# Design review: a minibinder against a cupin type-2 domain-containing protein

The target was a cupin type-2 domain-containing protein.

Target sequence: MSKNDAPANDSVTFAVSHPDPADFKRDGLRPFFEYRDLGIRAATAGKANAHVIRARPGEPSHGGWHRHALDFQMVYVLKGWVKFAYEGVGEVLLQAGSCVHQPPGIRHVEIAHSDDLEMLEITLPADFPTEGAEAPAGD

Starting binder sequence: SREFEEALEIAVDYLGEEGRFKVLEEWVYLDEEGRRELVAEAFGKLSPEELERVYRAFEEILRRYNV

Here is the predicted structure of the unmutated complex.
Amino acid sequence: MSKNDAPANDSVTFAVSHPDPADFKRDGLRPFFEYRDLGIRAATAGKANAHVIRARPGEPSHGGWHRHALDFQMVYVLKGWVKFAYEGVGEVLLQAGSCVHQPPGIRHVEIAHSDDLEMLEITLPADFPTEGAEAPAGD
Amino acid sequence: SREFEEALEIAVDYLGEEGRFKVLEEWVYLDEEGRRELVAEAFGKLSPEELERVYRAFEEILRRYNV
Repeated sequence: MSKNDAPANDSVTFAVSHPDPADFKRDGLRPFFEYRDLGIRAATAGKANAHVIRARPGEPSHGGWHRHALDFQMVYVLKGWVKFAYEGVGEVLLQAGSCVHQPPGIRHVEIAHSDDLEMLEITLPADFPTEGAEAPAGD
Repeated sequence: SREFEEALEIAVDYLGEEGRFKVLEEWVYLDEEGRRELVAEAFGKLSPEELERVYRAFEEILRRYNV
């Protein structure tokens, strides 16, 4: 079968990612987080992304409110804890085993995290705009 | 990708890691025109081609790495 006859789904591939501490990179938006790519963006040709996020020990949270223009986002805590605030909800503490679904466009901010935090984030699509946002009105 | 990694290295070599994060803190609140102004100001001695590469890398960060 020639390359010109390949089905449209040949851009989607099988992938496995095994844990390796050396895979975490400080390439993201937050100085206090590192990211381990799981190969999902490449394997799905951009339909989805997934990475494990871990805290750098002794690095406190900081930053402002923001939102994402995406179709789907979830966070599942693997270890430790993280506290977010969401418009219309308030503060939410997530601990190991907790999962949050963040609706498209919801304003949120990361408030605090444990030194040992690890969490899985899954998004669809893999690339999506992020914008800074004003904190919701207190009243 | 190699393009993202090289552009990020340009930014880090110019401003340092902390400088890069400080620019990103402003970036999230700006529109495209403001972001273009910010990168030109913060990285003033880079060529126009290098400025464009840094701009695109910062846009990629906001699309991929922001929990």

All structures and effects on binding here came from a structure prediction model, so they are plausible estimates and not measurements.

## 1. L8A, E25L and L62F

The first variant carried L8A, E25L and L62F. In the starting binder, Leu8 lay against target Asp27, Glu25 hydrogen-bonded to target His62, and Leu62 met target Thr130 through packing and a backbone hydrogen bond.

The combination was computed to be unfavorable, and the starting design remained the parent. The variant could not be placed confidently on the target. Lost packing, a lost polar contact or crowding by the new ring could each have contributed.

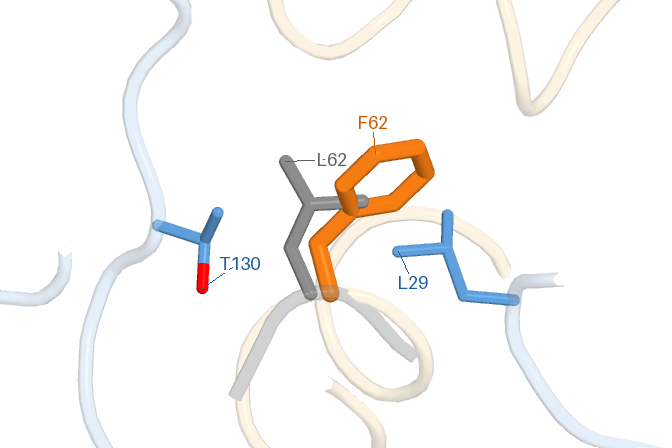
L62F near target Leu29 and Thr130, with the old side chain gray, the new one orange and target residues blue. The close-ups each come from a single predicted structure, whose polar contacts are dashed; the discussion ignores those that don't recur across predictions.

## 2. L24Y, R35Q and R64Q

The next swaps were L24Y, R35Q and R64Q. Binder Leu24 rested on target Leu29, and Arg35 grazed target Thr130. Arg64, in the binder's C-terminal tail, formed a salt bridge with target Asp127 but also pressed against the like-charged target Arg41.

This variant was inferior by the score and was dropped. With no reliable binding mode predicted, any benefit of easing the charge repulsion could not be separated from the other changes.

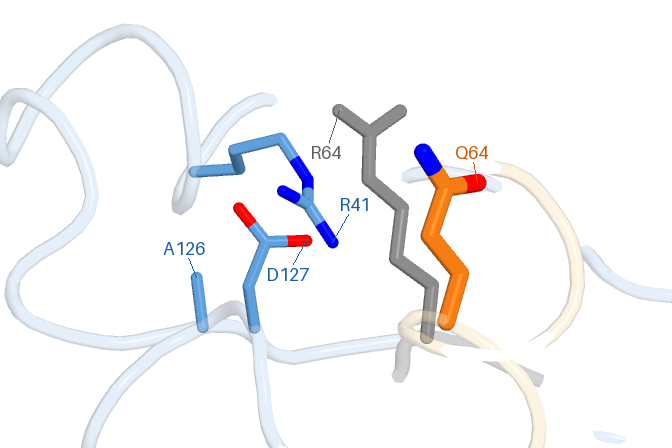
R64Q beside target Arg41, Ala126 and Asp127.

## 3. R64S and Y65K

R64S and Y65K altered adjacent tail residues. Binder Arg64 contacted target Arg41 and Asp127, while Tyr65 leaned on target Gly28 and Tyr35.

The variant was expected to be a stronger binder and became the parent. Ser64 hydrogen-bonded to target Arg41. Lys65 kept the tyrosine's packing partners, formed a salt bridge with target Asp27, and made backbone hydrogen bonds to target Leu29 and Tyr35. Binder Val67 also gained contacts with target Phe33 and Tyr35. Moving the positive charge from beside an arginine to beside an aspartate probably helped, though neither swap was tested alone.

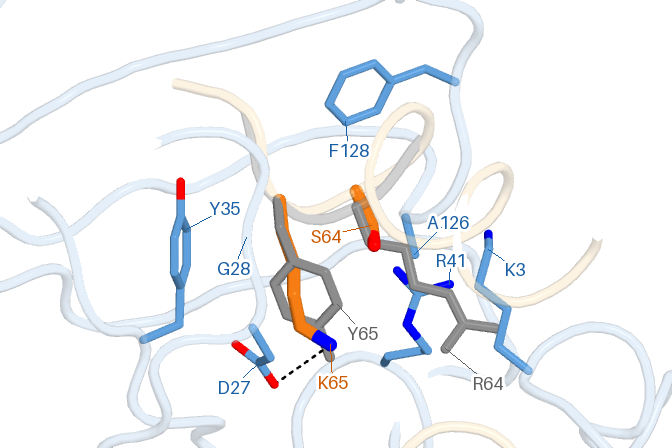
Y65K and R64S among target Asp27, Gly28, Tyr35 and Arg41.

## 4. R20K, F21Y and V67A

This variant combined R20K, F21Y and V67A. Binder Arg20 hydrogen-bonded to the backbone of target Arg26, and Phe21 covered the target loop at Arg26, Leu29, Arg30 and Pro31. The binder's terminal Val67 nestled among target Phe33, Ile53, Met119 and Glu121.

Together the swaps were computed to be favorable, and all were carried forward. Lys20 preserved the hydrogen bond, and Tyr21 stayed on the loop. Ala67 touched target Phe33 and Tyr35, giving up the valine's other contacts. A smaller terminal residue may have let the tail settle more easily, but the contacts offered no clear explanation.

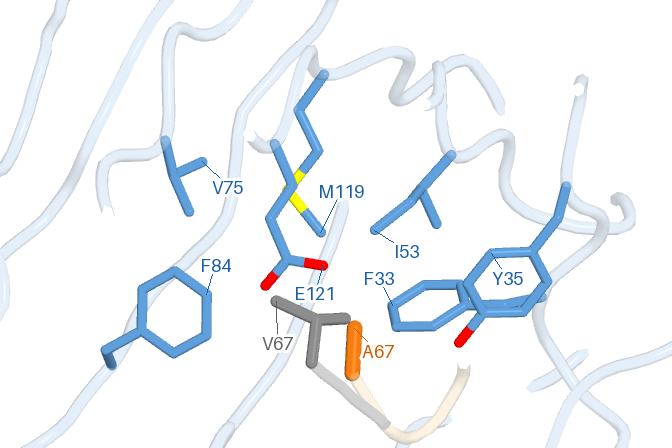
V67A with target Phe33, Tyr35, Ile53, Met119 and Glu121.

## 5. K20E and I61M

K20E reversed the charge of a binder residue that bonded to the backbone of target Arg26. I61M replaced an isoleucine seated on target Asp27, Gly28 and Leu29.

The pair was expected to reduce affinity sharply, so the parent stood. No dependable complex emerged. Glutamate cannot donate the lysine's hydrogen bond, and flexible methionine may have supported the target loop less well than branched isoleucine.

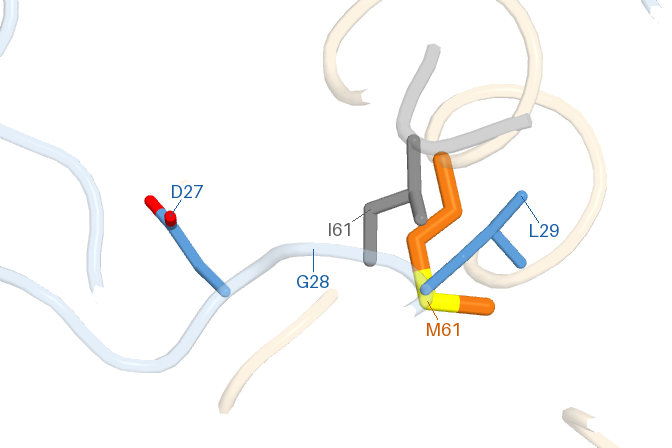
I61M against target Asp27, Gly28 and Leu29.

## 6. E18D

The single swap E18D shortened an acidic side chain in the binder's second helix. In the parent, Glu18 only brushed target Arg26.

The variant was superior by the score and took over as parent. Asp18 made no lasting contact with the target, so although the gain belonged to this swap, the interface contacts did not account for it.

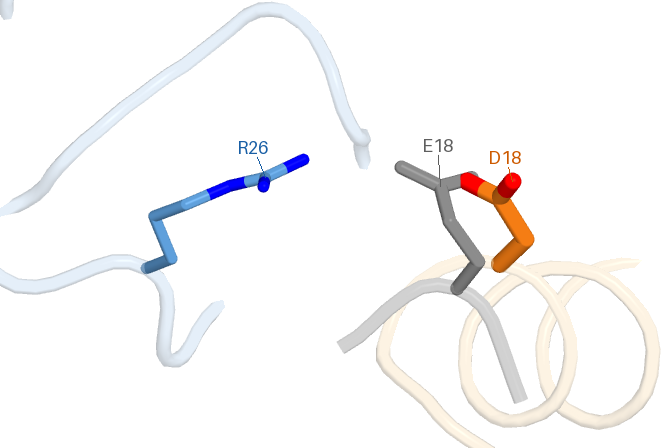
E18D near target Arg26.

## 7. Y29E and L62A

Y29E and L62A came next. Binder Tyr29 had marginal contact with target Gly64, and the backbone of Leu62 hydrogen-bonded to target Thr130.

A much weaker binder was expected, and neither swap was kept. Glu29 found no steady partner, while Ala62 lost the hydrogen bond and only skimmed target Phe128 and Thr130. Binder Ala67 also let go of target Phe33 and Tyr35. Alanine at 62 may have been too small to position the helix leading into the tail, although its effect was not isolated.

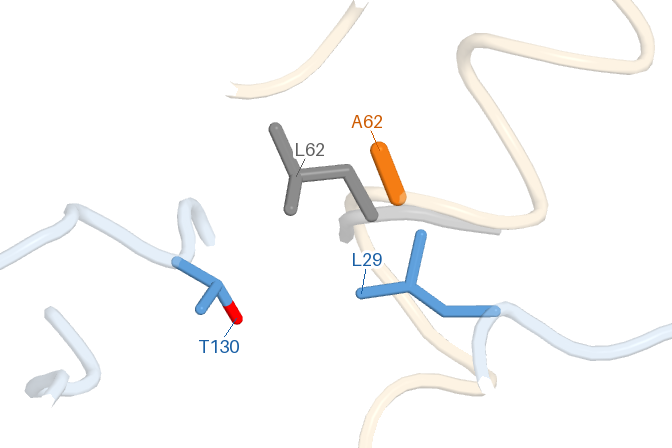
L62A beside target Leu29 and Thr130.

## 8. I10L, R35K and L62V

I10L and R35K changed binder residues with no steady target contact. They came with L62V, at the position whose backbone bonded to target Thr130.

The set was computed to be strongly unfavorable and was discarded. Val62 retained the bond and packed against target Thr130, yet binder Lys65 and Ala67 both lost their hydrogen bonds to target Tyr35, and Ala67 left target Phe33. Loosening of the tail probably outweighed the contacts gained elsewhere.

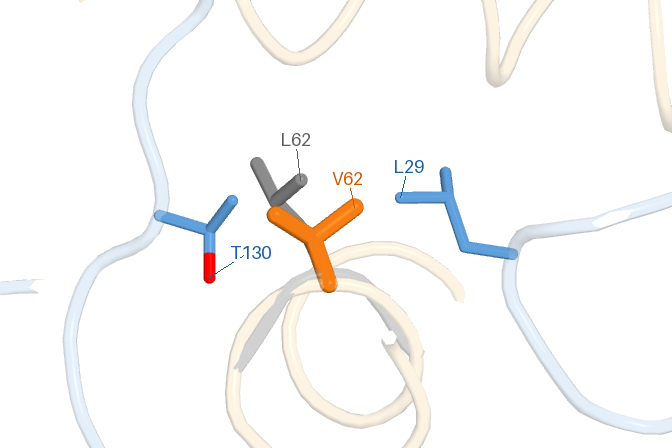
L62V beside target Leu29 and Thr130.

## 9. L62H and K65N

L62H again changed the binder residue bonded to target Thr130. K65N replaced the lysine that paired with target Asp27 and made backbone bonds to target Leu29 and Tyr35.

By the score this variant was far inferior, leaving the parent in place. His62 lay against target Pro129 and Thr130 and bonded to the latter's backbone. Asn65, however, made only glancing contacts, and binder Ala67 lost target Phe33 and Tyr35. The histidine's contacts apparently could not make up for the lost salt bridge and tail hydrogen bonds.

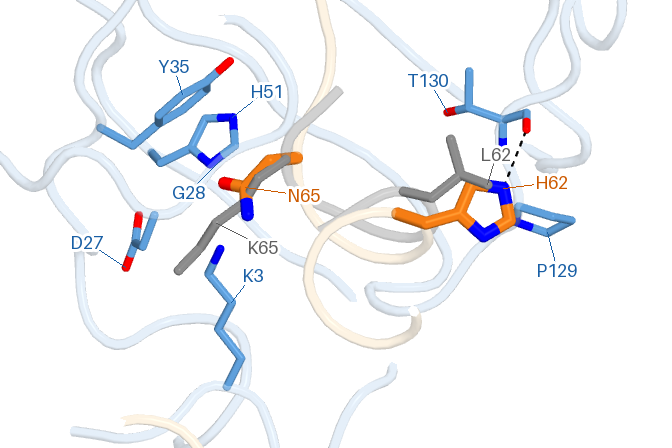
K65N and L62H with target Asp27, Tyr35, Pro129 and Thr130.

## 10. Y21F, S64R and K65Y

Y21F, S64R and K65Y restored three starting residues. In the parent, Tyr21 covered the target loop around Leu29, Ser64 bonded to target Arg41, and Lys65 engaged target Asp27, Leu29 and Tyr35.

The reversion was expected to reduce affinity greatly and was not adopted. Phe21 stayed on the loop. Arg64 regained its salt bridge to target Asp127 but again crowded target Arg41, and Tyr65 packed without the lysine's polar bonds. This supported the inference from variant 3 that charge placement in the tail mattered.

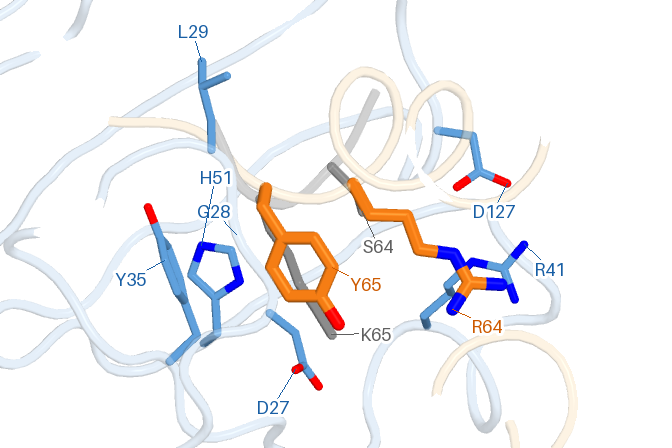
K65Y and S64R among target Asp27, Tyr35, Arg41 and Asp127.

## 11. V28Y and I61L

V28Y and I61L changed two binder residues that both touched target Leu29. Ile61 also rested on target Asp27 and Gly28.

The swaps were computed to be highly unfavorable, and the parent was retained. The prediction gave no trustworthy bound arrangement. Both swaps removed compact, beta-branched side chains, so packing around target Leu29 may have depended on shape as well as hydrophobicity.

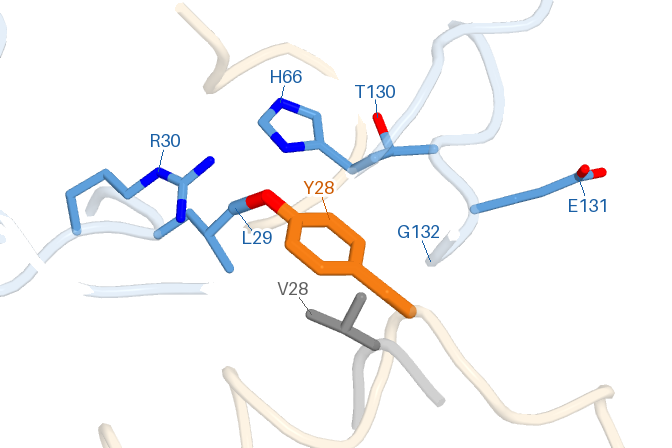
V28Y near target Leu29, His66, Thr130 and Gly132.

## 12. F4Y and S64W

F4Y added a hydroxyl to a binder ring that lay against target Asp27. S64W put a large aromatic group in place of the serine bonded to target Arg41.

This variant was expected to be a far weaker binder and was set aside. Its position on the target was uncertain. Tryptophan may have fitted poorly among the charged residues there, though a cost from Tyr4 could not be excluded.

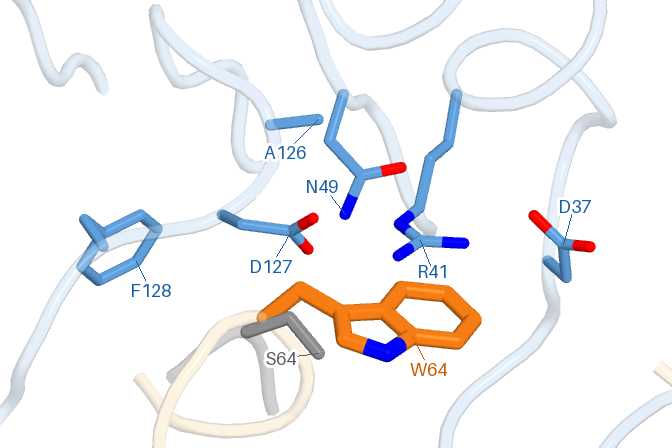
S64W among target Arg41, Asn49, Asp127 and Phe128.

## 13. L8Q, E25M and R35L

L8Q, E25M and R35L were spread over three binder helices. Leu8 contacted target Asp27, Glu25 lightly touched target His62, and Arg35 had no regular partner on the target.

The result was markedly inferior by the score, and the parent was unchanged. No convincing docking was obtained. A polar residue at 8 and lost charges at 25 and 35 might have disturbed the binder's own fold, but the cause remained unresolved.

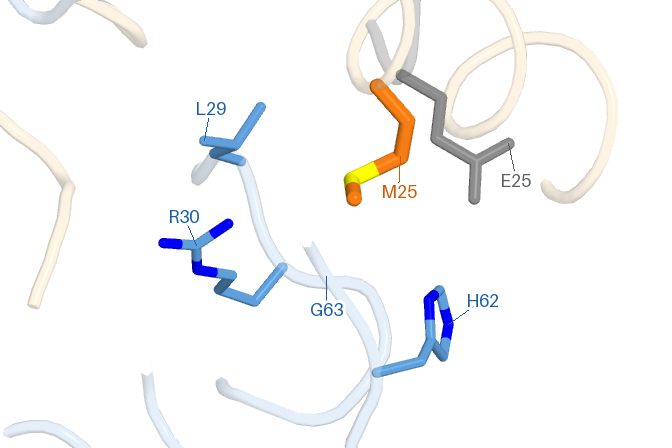
E25M near target Leu29, Arg30, His62 and Gly63.

## 14. W27Y, Y29E and L62V

This variant joined W27Y with Y29E and L62V. Binder Trp27 had no steady target contact, Tyr29 grazed target Gly64, and Leu62 made its backbone bond to target Thr130.

The combination was expected to enhance affinity and became the new parent. Tyr27 still had no steady target contact, Glu29 brushed target His66 and Gly132, and Val62 kept the backbone bond. These small changes did not explain the gain.

Y29E and L62V had appeared in the much inferior variants 7 and 8, but this time the tail kept its hold on target Phe33 and Tyr35. Those earlier losses therefore seemed to depend on the accompanying swaps.

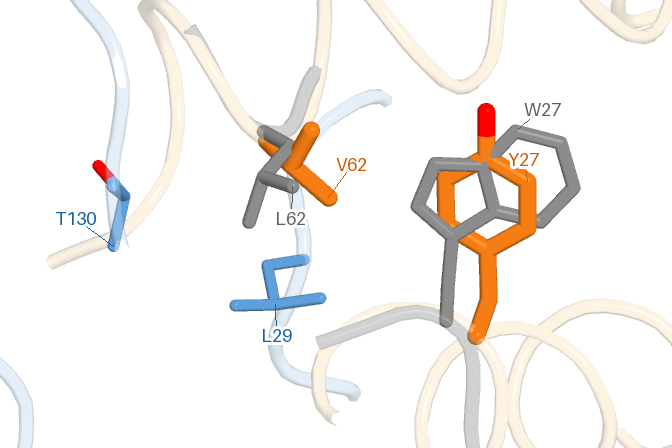
L62V and W27Y with target Leu29 and Thr130.

## 15. L24E and R63K

L24E placed a charge where binder Leu24 met target Leu29. R63K replaced an arginine that lay along target Asp127, Phe128 and Pro129, with a salt bridge to the first and a backbone hydrogen bond to the second.

The pair was computed to be very unfavorable and was rejected. The variant had no well-defined placement. A carboxylate against a leucine was probably costly, and lysine, despite keeping the charge, may not have matched arginine's broad, flat contact.

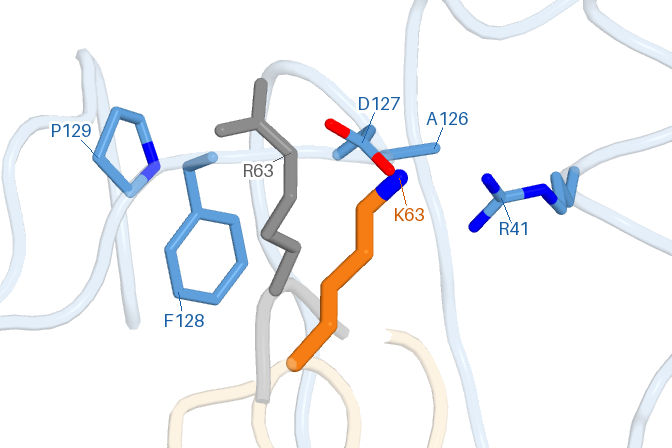
R63K near target Asp127, Phe128 and Pro129, with the variant laid onto the parent's pose.

## 16. Y21F, S64R and K65Y

Y21F, S64R and K65Y were tried again on the newer parent. Here binder Tyr21 also hydrogen-bonded to the backbone of target Arg26, Ser64 only grazed target Arg41 and its surroundings, and Lys65 still held target Asp27, Leu29 and Tyr35.

Once more a much weaker binder was expected, and the parent stayed. Phe21 covered the loop without the hydrogen bond. Arg64 sat against target Arg41, now with no compensating salt bridge, and Tyr65 offered only packing. Binder Ala67 also lost its bond to target Tyr35. Repulsion and lost polar contacts were the likely causes.

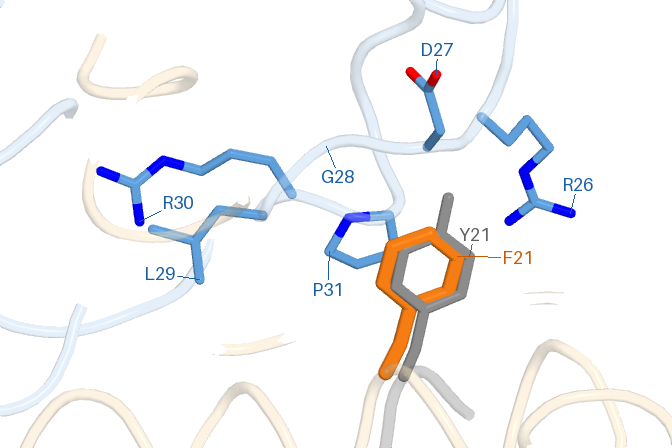
Y21F over the target loop from Arg26 to Pro31.

## 17. Y21N, K65E and A67L

The swaps here were Y21N, K65E and A67L. Binder Tyr21 lay on target Leu29, Arg30 and Pro31, and Lys65 paired with target Asp27. Binder Ala67 touched target Phe33 and made backbone bonds to target Arg30 and Tyr35.

The variant was far inferior by the score and went no further. Its contacts could not be assigned with confidence. Repulsion between Glu65 and target Asp27 was a plausible cause, as were the lost ring at 21 and the added bulk at 67.

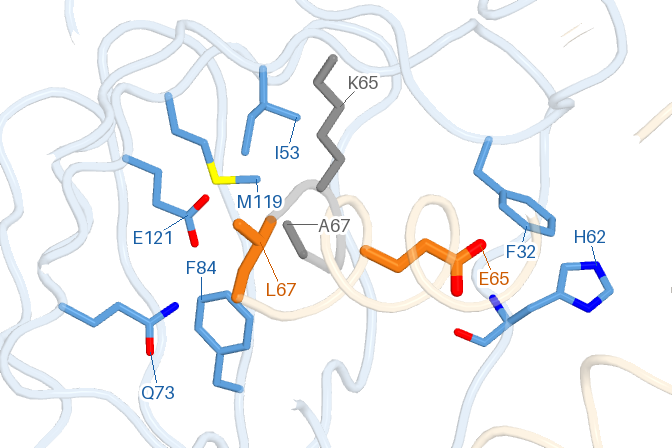
A67L and K65E with target Ile53, Phe84, Met119 and Glu121.

## 18. F4M, Y21W and E29N

F4M, Y21W and E29N altered the binder's first two helices. Phe4 rested on target Asp27, Tyr21 covered the target loop and bonded to its Arg26, and Glu29 skimmed target His66 and Gly132.

These swaps were expected to reduce affinity substantially and were not kept. No reliable complex was predicted. Tryptophan may have been too bulky for the loop, or methionine a poor substitute for the ring at 4.

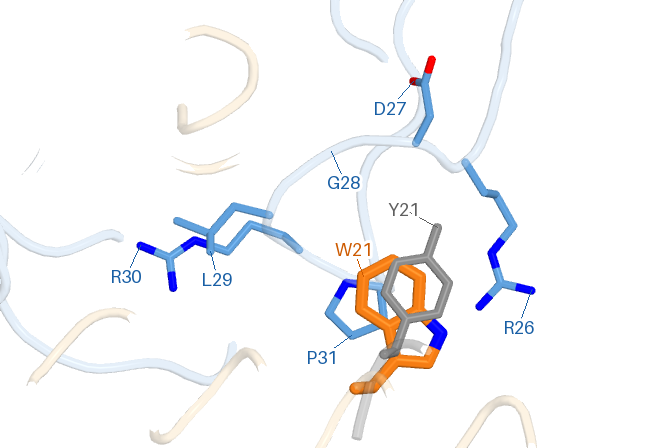
Y21W beside target Arg26, Leu29, Arg30 and Pro31.

## The best design

Variant 14 was the best overall and was far superior to the start by the score, with a confidently predicted interface. It carried E18D, R20K, F21Y, W27Y, Y29E, L62V, R64S, Y65K and V67A.

Final binder sequence: SREFEEALEIAVDYLGEDGKYKVLEEYVELDEEGRRELVAEAFGKLSPEELERVYRAFEEIVRSKNA

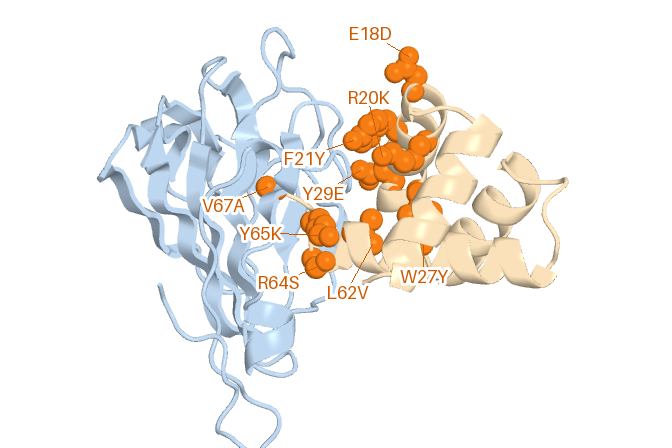
The whole final complex, with the target pale blue, the binder pale orange and side chains that differ from the start as orange spheres.

## What the predictions favored

The predictions favored a binder that enclosed the target loop from Arg26 to Pro31. Binder Phe4, Leu8, Leu24, Val28 and Ile61 supplied nonpolar packing, Lys20 a hydrogen-bond donor, and Tyr21 both a ring and a hydrogen bond. Every variant that changed one of those five nonpolar residues was inferior, though always with other swaps present.

The binder's C-terminal end carried the rest of the interface. The preferred pattern was a medium-sized aliphatic residue at 62 by target Thr130, arginine at 63 against target Asp127, and small, neutral serine at 64 near target Arg41. Lysine at 65 paired with target Asp27, the unvaried Asn66 bonded to target Thr130, and a small alanine at 67 met target Phe33 and Tyr35.

The predictions argued against arginine or bulk at binder position 64, acidic residues at 20, 24 or 65, and combinations that broke the tail's backbone bonds to target Tyr35. Since only E18D was tested alone, these preferences remained inferences from groups of swaps.